# Side-chain substitutions in a minibinder against a RimI-like acetylase

The target is an enzyme from Actinomycetota that resembles RimI, the acetylase of ribosomal protein S18.

Target sequence: MHRDVIFAARRVDHPDAATMLNVFYREQVGRYGWAESVDLDPGNYEAPDGLFIVIYRDGVPVGCGGCRRFEPGSATFEIKKTYLVPQARGHGLGQRLLDVLEDTAERGGARRIILETGVRNDAALRLFTRNGYTPTARYVAGRDPAINRAFEKMMTRSPRTVTTEDAQSAIA

Starting sequence of the 73-residue minibinder: MLTTEEIIEKYFEKHPELKEGYEKLKEEDPSKAQNFEKYIARIEKVYENEDDEEDKKRIEEFDLGILKQILKQ

Structure prediction before any mutation:
């Protein structure tokens, strides 16, 4: 018997998105004593320049993540706010979320994806490194490398292969 | 410019304990060995962009740990 898992696009100010972002924030404060303030500006994660996802299991929010164009006109996208509640971890949802966010970035014209993650977040580090993410220079001013490291993935595959041939297989 | 193989060999001069594990992984699971190769090829560029010697040291220690972890998996 399979649980019902849904990946849904949400505005960051949607109640379920805000809940996941606040749960993530509180976990980070509990773990590190500090975290970035929650930003609910929906313009950061909406088409054509981004996407925010809430993950549901049996109708209950259990995770989130977003991607967005890093700067106007840039072919660099940033993945941010990837989070799963503890009971949803270890079931492949992180990989599925990453697949959706990378696909979104590619459809948006990304040639490069960047992210930061905590140096002690072993699960995230394993997920990203096995998916081809490699270290890159810090891109947040003043960020302490003892706490966070920046990573990148170069999207060197043809962005065109996503448009025409996808239409023949597209089932929303 | 150095090839990925030259970068890897230069790194093994500094960290010879990685060599046996890498060669074993290359034979047993080439796709995971490729993740090791991709990671190590980018380290030099990261170090070039760090001005603070203490930060460089922390980054080197972190990267060594990640490389060891890739080889265990």
């Amino acid at each position: 018997m399979h649980r019902d898992v849904i990946f849904a696009a949400r505005r960051v100010d949607h109640p379920d998105a805000a809940t996941m972002l606040n749960v993530f924030y509180r976990e980070q404060v509990g773990r590190y004593g500090w975290a970035e303030s929650v930003d609910l500006d929906p313009g950061n994660y909406e088409a054509p320049d981004g996407l925010f996802i809430v993950i549901y299991r049996d109708g209950v929010p259990v995770g989130c993540g977003g991607c967005r164009r890093f700067e106007p006109g840039s072919a660099t996208f940033e993945i941010k706010k990837t989070y799963l509640v503890p009971q949803a971890r270890g079931h492949g949802l992180g990989q599925r979320l990453l697949d959706v966010l990378e696909d979104t970035a590619e459809r948006g014209g990304a040639r490069r994806i960047i992210l930061e993650t905590g140096v002690r977040n072993d699960a995230a580090l394993r997920l990203f490194t096995r998916n081809g993410y490699t270290p890159t220079a810090r891109y947040v001013a003043g960020r302490d490398p003892a706490i966070n490291r920046a990573f990148e993935k170069m999207m060197t595959r043809s962005p065109r292969t996503v448009t025409t041939e996808d239409a023949q297989s597209a089932i929303a | 410019m150095l090839t990925t193989e030259e970068i890897i060999e230069k790194y093994f001069e500094k960290h010879p304990e990685l060599k046996e594990g890498y060669e074993k992984l290359k034979e047993e699971d080439p796709s995971k060995a490729q993740n090791f190769e991709k990671y190590i090829a980018r380290i030099e560029k990261v170090y070039e962009n760090e001005d603070d010697e203490e930060d460089k040291k922390r980054i080197e220690e972190f990267d060594l740990g990640i490389l060891k972890q890739i080889l265990k998996q």

The site on the target comprises a helix bearing Leu125, Arg126, Thr129 and Arg130, loop segments from Thr134 to Arg138 and Asp144 to Ala146, and the strand residues Arg149, Phe151 and Glu152, with Val119 nearby. The binder meets this surface mainly through its third and fourth helices. All structures and binding outcomes described here are computed, and none is measured experimentally. Each mutant is compared with the working design, the best sequence up to that point, which is initially the starting sequence.

## N35E and I59V

In silico, N35E with I59V should lower affinity for the target. In the working design, Asn35 of helix 3 hydrogen-bonds to the backbone of target Arg130, and Ile59 of helix 4 rests against target Pro145 and Arg149. Glutamate cannot donate that hydrogen bond, and valine offers less nonpolar surface. Either could matter, but the mutant has no reliable bound structure, and neither substitution is kept.

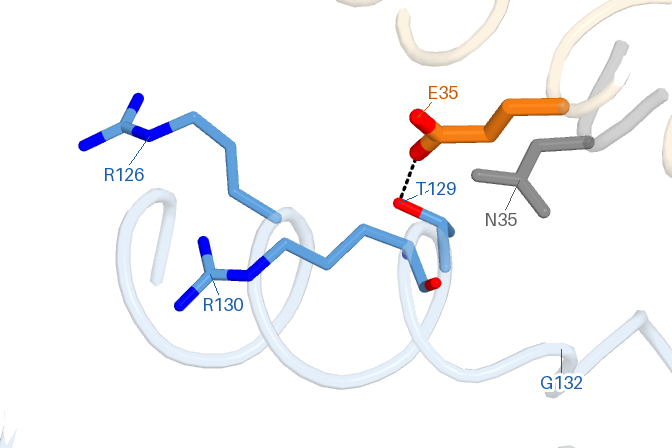
The N35E substitution, with the old side chain in gray, the new one in orange and target Arg126, Thr129, Arg130 and Gly132 in blue. Throughout, dashed lines are the polar contacts of just the one model drawn; the discussion ignores those that don't recur across predictions.

## V46R

With the working design as the baseline, V46R lowers predicted affinity. Binder Val46, in helix 3, lies against target Pro135 and Thr136, whereas the arginine mutant cannot be placed with confidence. A long, charged side chain probably fits poorly where a compact one meets this loop.

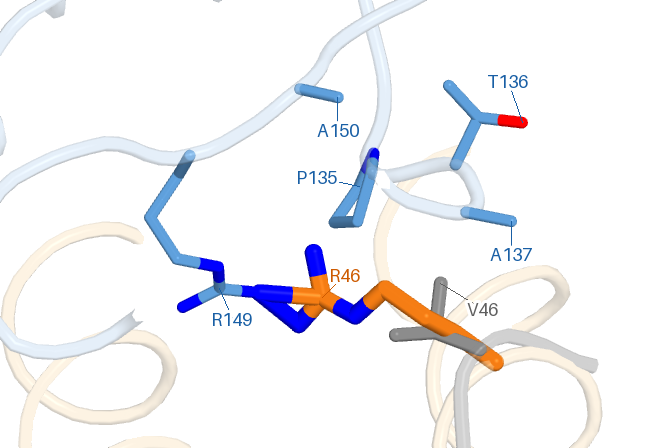
V46R beside target Pro135, Thr136, Ala137 and Arg149.

## I59E

According to the predictions, I59E appears to compromise binding. Binder Ile59 offers a hydrophobic surface to target Pro145 and Arg149. Although glutamate could in principle pair with the arginine, no dependable complex emerges, which suggests that nonpolar contact matters more here than complementary charge.

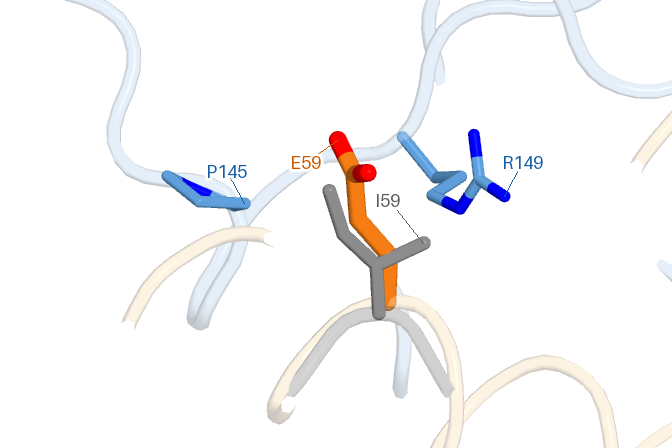
I59E with target Pro145 and Arg149.

## E50D

If E50D is made in this binder, predicted binding goes down. Glu50, in the binder loop between helices 3 and 4, forms a salt bridge with target Arg138. Aspartate keeps the charge but is one methylene shorter, so it may fail to reach, although the mutant's placement is too uncertain to confirm this.

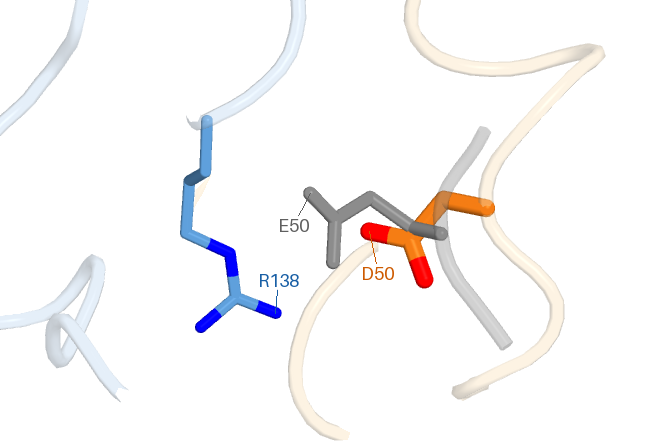
E50D near target Arg138, with the mutant superimposed on the working design's pose.

## V46F

In silico, V46F should weaken binding to the target. Phenylalanine preserves the hydrophobic character of binder Val46, yet the contact with target Pro135 and Thr136 gives way to a poorly defined complex. Taken with V46R, this suggests that the position has little room for a large side chain.

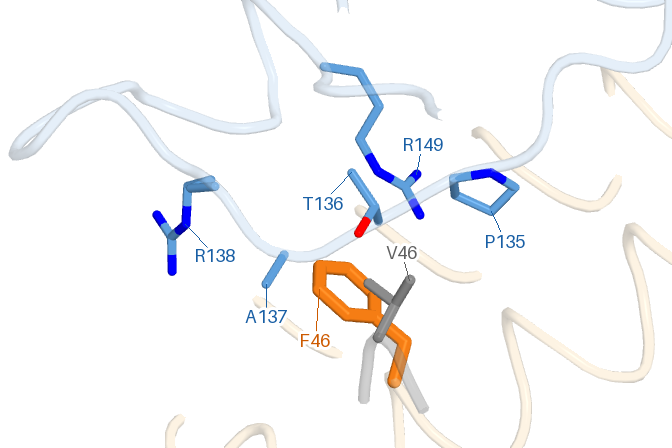
V46F beside target Pro135 to Arg138 and Arg149.

## V46A and I59Y

Relative to the working design, V46A with I59Y lowers computed affinity. Alanine trims the binder surface facing target Pro135 and Thr136, while tyrosine enlarges the side chain facing target Pro145 and Arg149. Lost packing at position 46 is a plausible cause, but the mutant yields no trustworthy complex and does not separate the two effects.

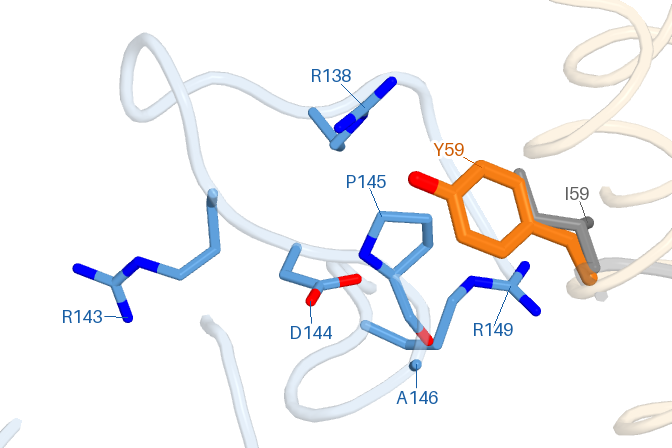
I59Y superimposed on the working design's pose, near target Arg138, Pro145 and Arg149.

## I43Q

As modelled, I43Q appears to impair binding. Ile43, in binder helix 3, only grazes target Pro135, and the mutant's binding mode is unresolved, so the contacts do not explain the loss. The isoleucine may support the binder's own fold in a way that polar glutamine cannot.

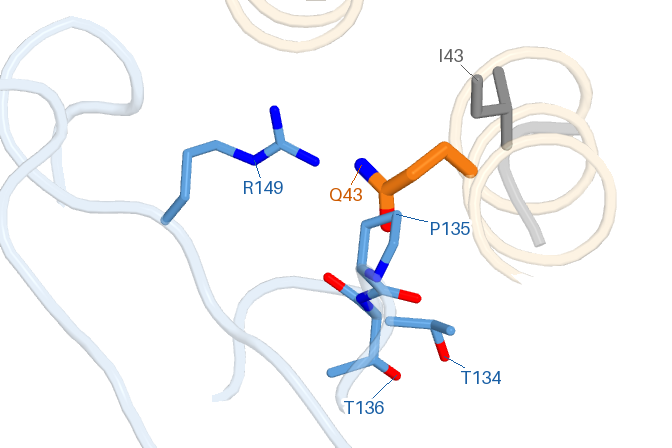
I43Q overlaid on the working design's pose, with target Thr134, Pro135, Thr136 and Arg149.

## N49Y and E50R

If N49Y and E50R are made together, predicted binding falls. Binder Asn49, at the end of helix 3, touches target Ala137, and binder Glu50 pairs with target Arg138. The mutant has no convincing position on the target. Arginine would replace an attraction with a repulsion, although the bulk of tyrosine may also contribute.

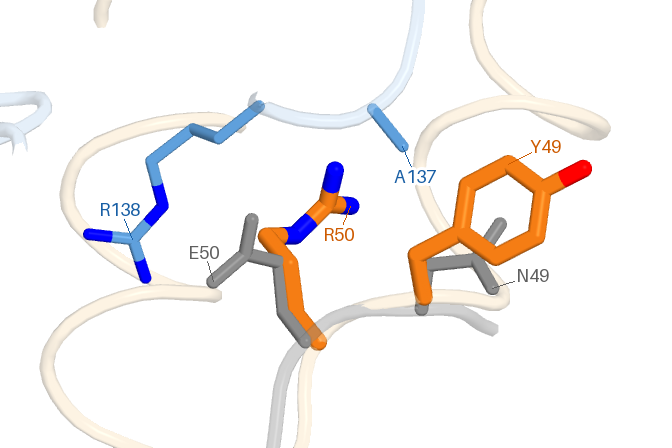
N49Y and E50R overlaid on the working design's pose, beside target Ala137 and Arg138.

## F62V

In silico, F62V should raise affinity for the target. Phe62, in binder helix 4, contacts target Val119, Leu125, Arg149 and Phe151. Valine keeps Val119 and Arg149, gives up Leu125 and Phe151, and reaches target Ala146. The contacts alone do not account for the gain, but a smaller hydrophobic residue may let the helix settle more easily against the site. This mutant becomes the working design.

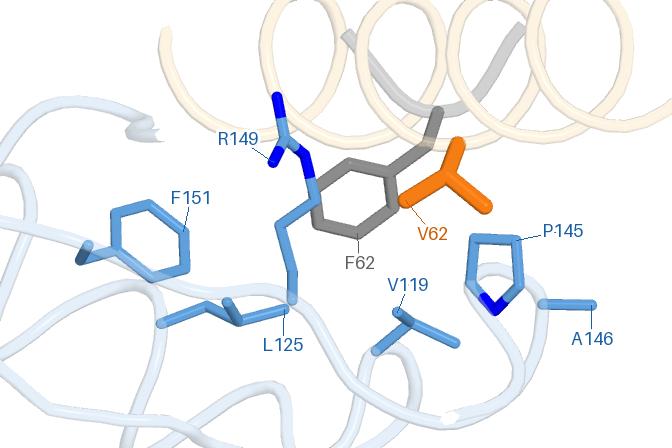
F62V among target Val119, Leu125, Ala146, Arg149 and Phe151.

## I59Q

With the new working design as the baseline, I59Q sharply lowers predicted affinity. Binder Ile59 now leans on target Pro145 alone, and with glutamine the complex is no longer well defined. Because a neutral amide is unfavorable as well as the earlier glutamate, the likely problem is polarity against the proline ring.

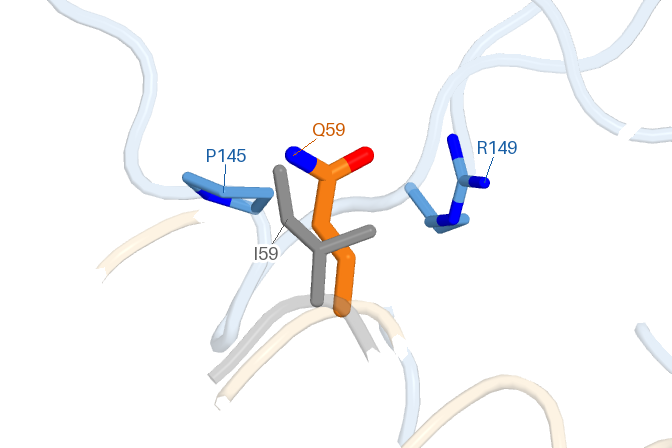
I59Q beside target Pro145 and Arg149.

## Y39F and R42E

According to the predictions, Y39F with R42E appears to compromise binding. In binder helix 3, Tyr39 nestles against target Thr129, Pro135 and Phe151, while Arg42 touches target Thr134 and forms a salt bridge with target Glu152. The mutant loses a hydroxyl and would set one carboxylate near another. No reliable complex is obtained, and either change could be responsible.

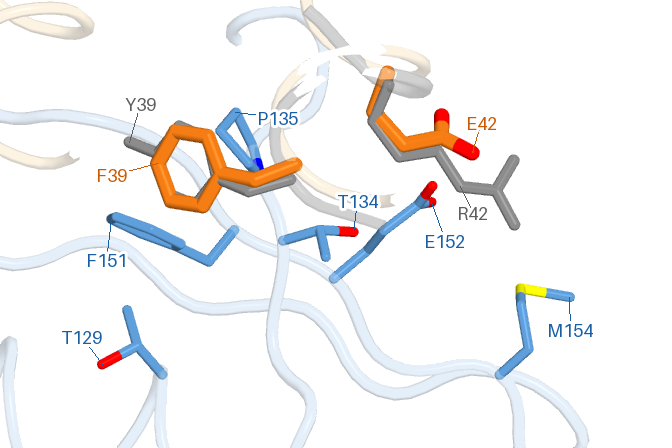
Y39F and R42E with target Thr129, Thr134, Pro135, Phe151 and Glu152.

## K32Y

If K32Y is made in this binder, predicted binding goes up greatly. Lys32, in helix 3, has no persistent contact with the target, whereas tyrosine hydrogen-bonds to target Thr129 and lies against both Thr129 and Arg130. Binder Asp29 also gains a salt bridge with target Arg130, although binder Asp55 loses contact with target Pro145. The ring and hydroxyl probably anchor this edge of the interface, and removing a positive charge near the arginine may help. K32Y joins F62V in the working design.

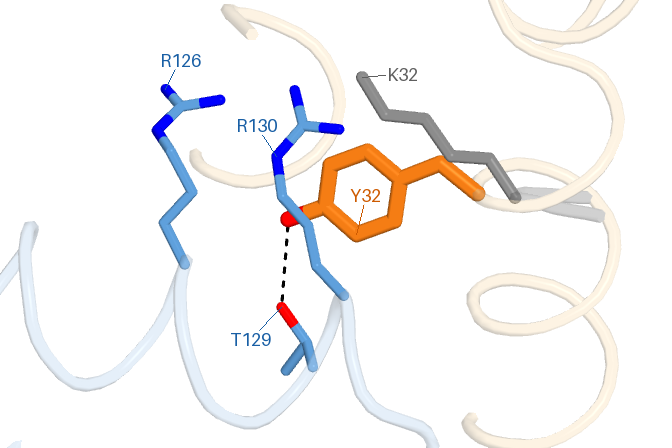
K32Y beside target Arg126, Thr129 and Arg130.

## E50D and D63W

In silico, E50D with D63W should greatly lower affinity. Binder Glu50 pairs with target Arg138, and Asp63 of binder helix 4 with target Arg149. The mutant shortens the first acid, replaces the second with a bulky neutral ring, and cannot be positioned reliably. E50D is unfavorable alone in the starting sequence, so the share due to tryptophan is unknown.

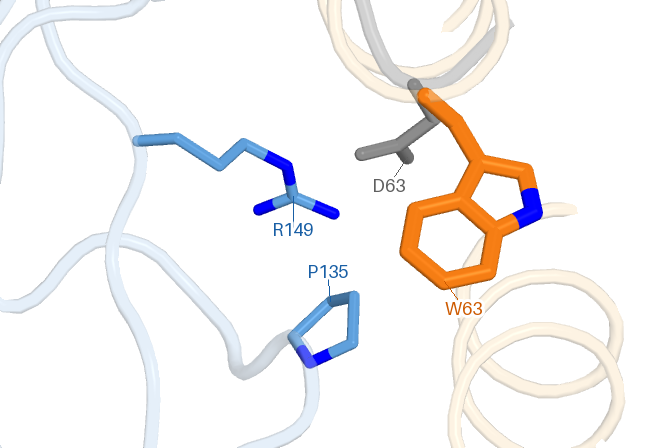
D63W superimposed on the working design's pose, near target Pro135 and Arg149.

## I59Y and K72A

Relative to the working design, I59Y with K72A raises predicted affinity. Binder Tyr59 keeps the isoleucine's contact with target Pro145 and extends to target Arg149, both suitable partners for an aromatic ring. Position 72, late in binder helix 4, only brushes target Arg126 as either lysine or alanine. Elsewhere, binder Asp55 regains target Pro145, and binder Gln69 loses contact with target Asp122.

The contacts point toward the tyrosine, but neither substitution is tested alone. The earlier loss when I59Y accompanies V46A may reflect that partner or the different background. Both I59Y and K72A are carried forward.

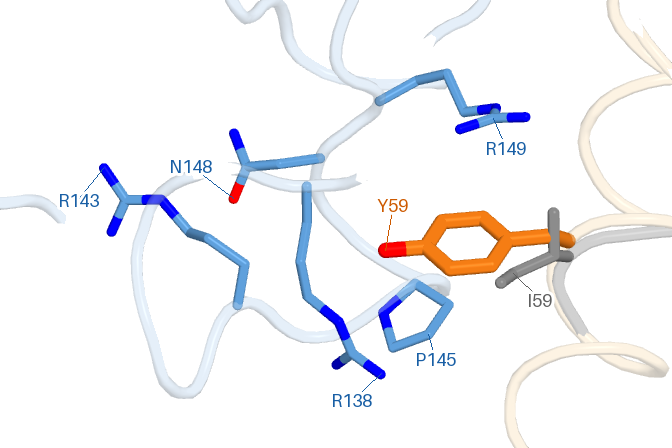
I59Y among target Arg138, Arg143, Pro145, Asn148 and Arg149.

## Y32K and E50S

As modelled, Y32K with E50S appears to compromise binding severely. The binder loses both the tyrosine that engages target Thr129 and Arg130 and the carboxylate that pairs with target Arg138, and no credible complex remains. This agrees with the single substitutions at both positions, although the loss cannot be divided between them.

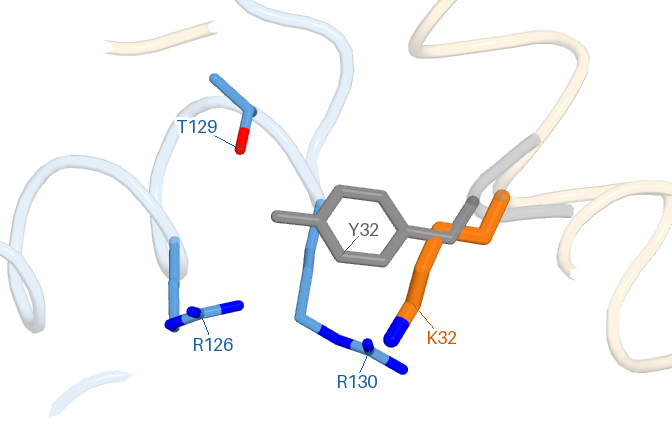
Y32K overlaid on the working design's pose, with target Arg126, Thr129 and Arg130.

## R42T

If R42T is made in this binder, predicted binding stays about the same. Threonine preserves the contact with target Thr134 but gives up the salt bridge with target Glu152, which therefore seems dispensable in this background. With no clear gain, the working design retains Arg42.

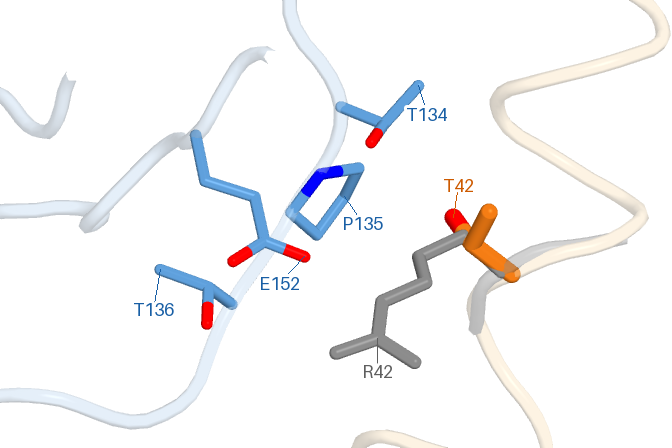
R42T beside target Thr134, Pro135, Thr136 and Glu152.

## K38H and Q69Y

In silico, K38H with Q69Y should lower affinity by a wide margin. Position 38, in binder helix 3, makes only marginal contact with target Thr134 before and after. In helix 4, Gln69 has a backbone hydrogen bond with target Arg126, whereas Tyr69 hydrogen-bonds to and lies against target Asp122 and Arg126. Binder Phe36 also gains contact with target Thr129. These added contacts do not explain the loss, and they show that a richer modelled interface need not be more favorable. Neither substitution is kept.

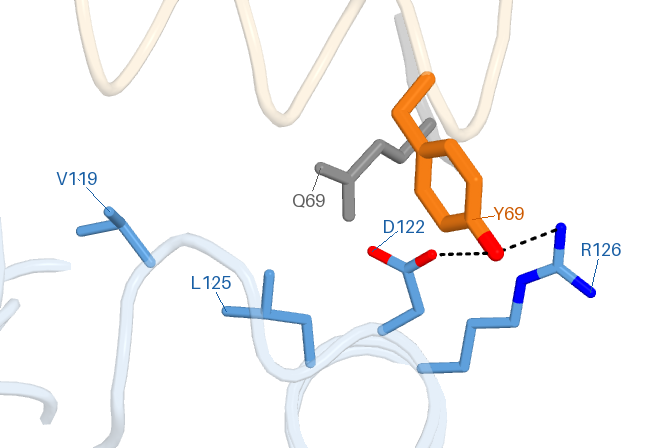
Q69Y with target Val119, Asp122, Leu125 and Arg126.

## The resulting design and the preferences of the site

The best design of the series carries K32Y, I59Y, F62V and K72A. It has a confidently modelled interface and is predicted to bind far better than the starting sequence.

Final sequence: MLTTEEIIEKYFEKHPELKEGYEKLKEEDPSYAQNFEKYIARIEKVYENEDDEEDKKRYEEVDLGILKQILAQ

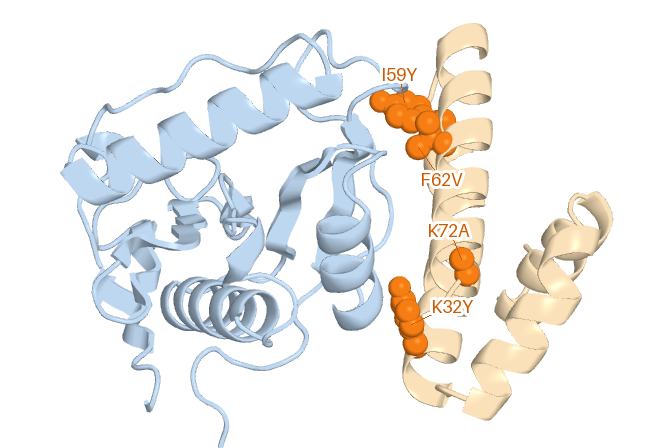
The whole final complex, with the target in pale blue, the binder in pale orange and the side chains changed by K32Y, I59Y, F62V and K72A as orange spheres.

The predictions favor a binder that holds the target helix at Thr129 and Arg130 through a tyrosine at position 32, supported by an acidic Asp29 and hydrogen bonds from Asn35 to the target backbone. Across the nonpolar part of the site, they favor side chains of matched size: compact valines at binder positions 46 and 62, against target Thr136 and Val119 respectively, and a large hydrophobic or aromatic residue at 59, against target Pro145. Binder Tyr39, Ile66 and Ile70 complete this surface, although their individual contributions are untested.

Around the charged residues of the site, the favored design pairs binder Glu50 and Asp55 with target Arg138, binder Asp63 with target Arg149, and binder Arg58 with target Asp144. Of these, only position 50 is varied alone, and it appears to need the length of glutamate. Binder position 42 accepts arginine or threonine. The predictions argue against large residues at 46, glutamate or glutamine at 59, glutamine at 43, phenylalanine at 62, a shortened acid at 50, and the combination of His38 with Tyr69.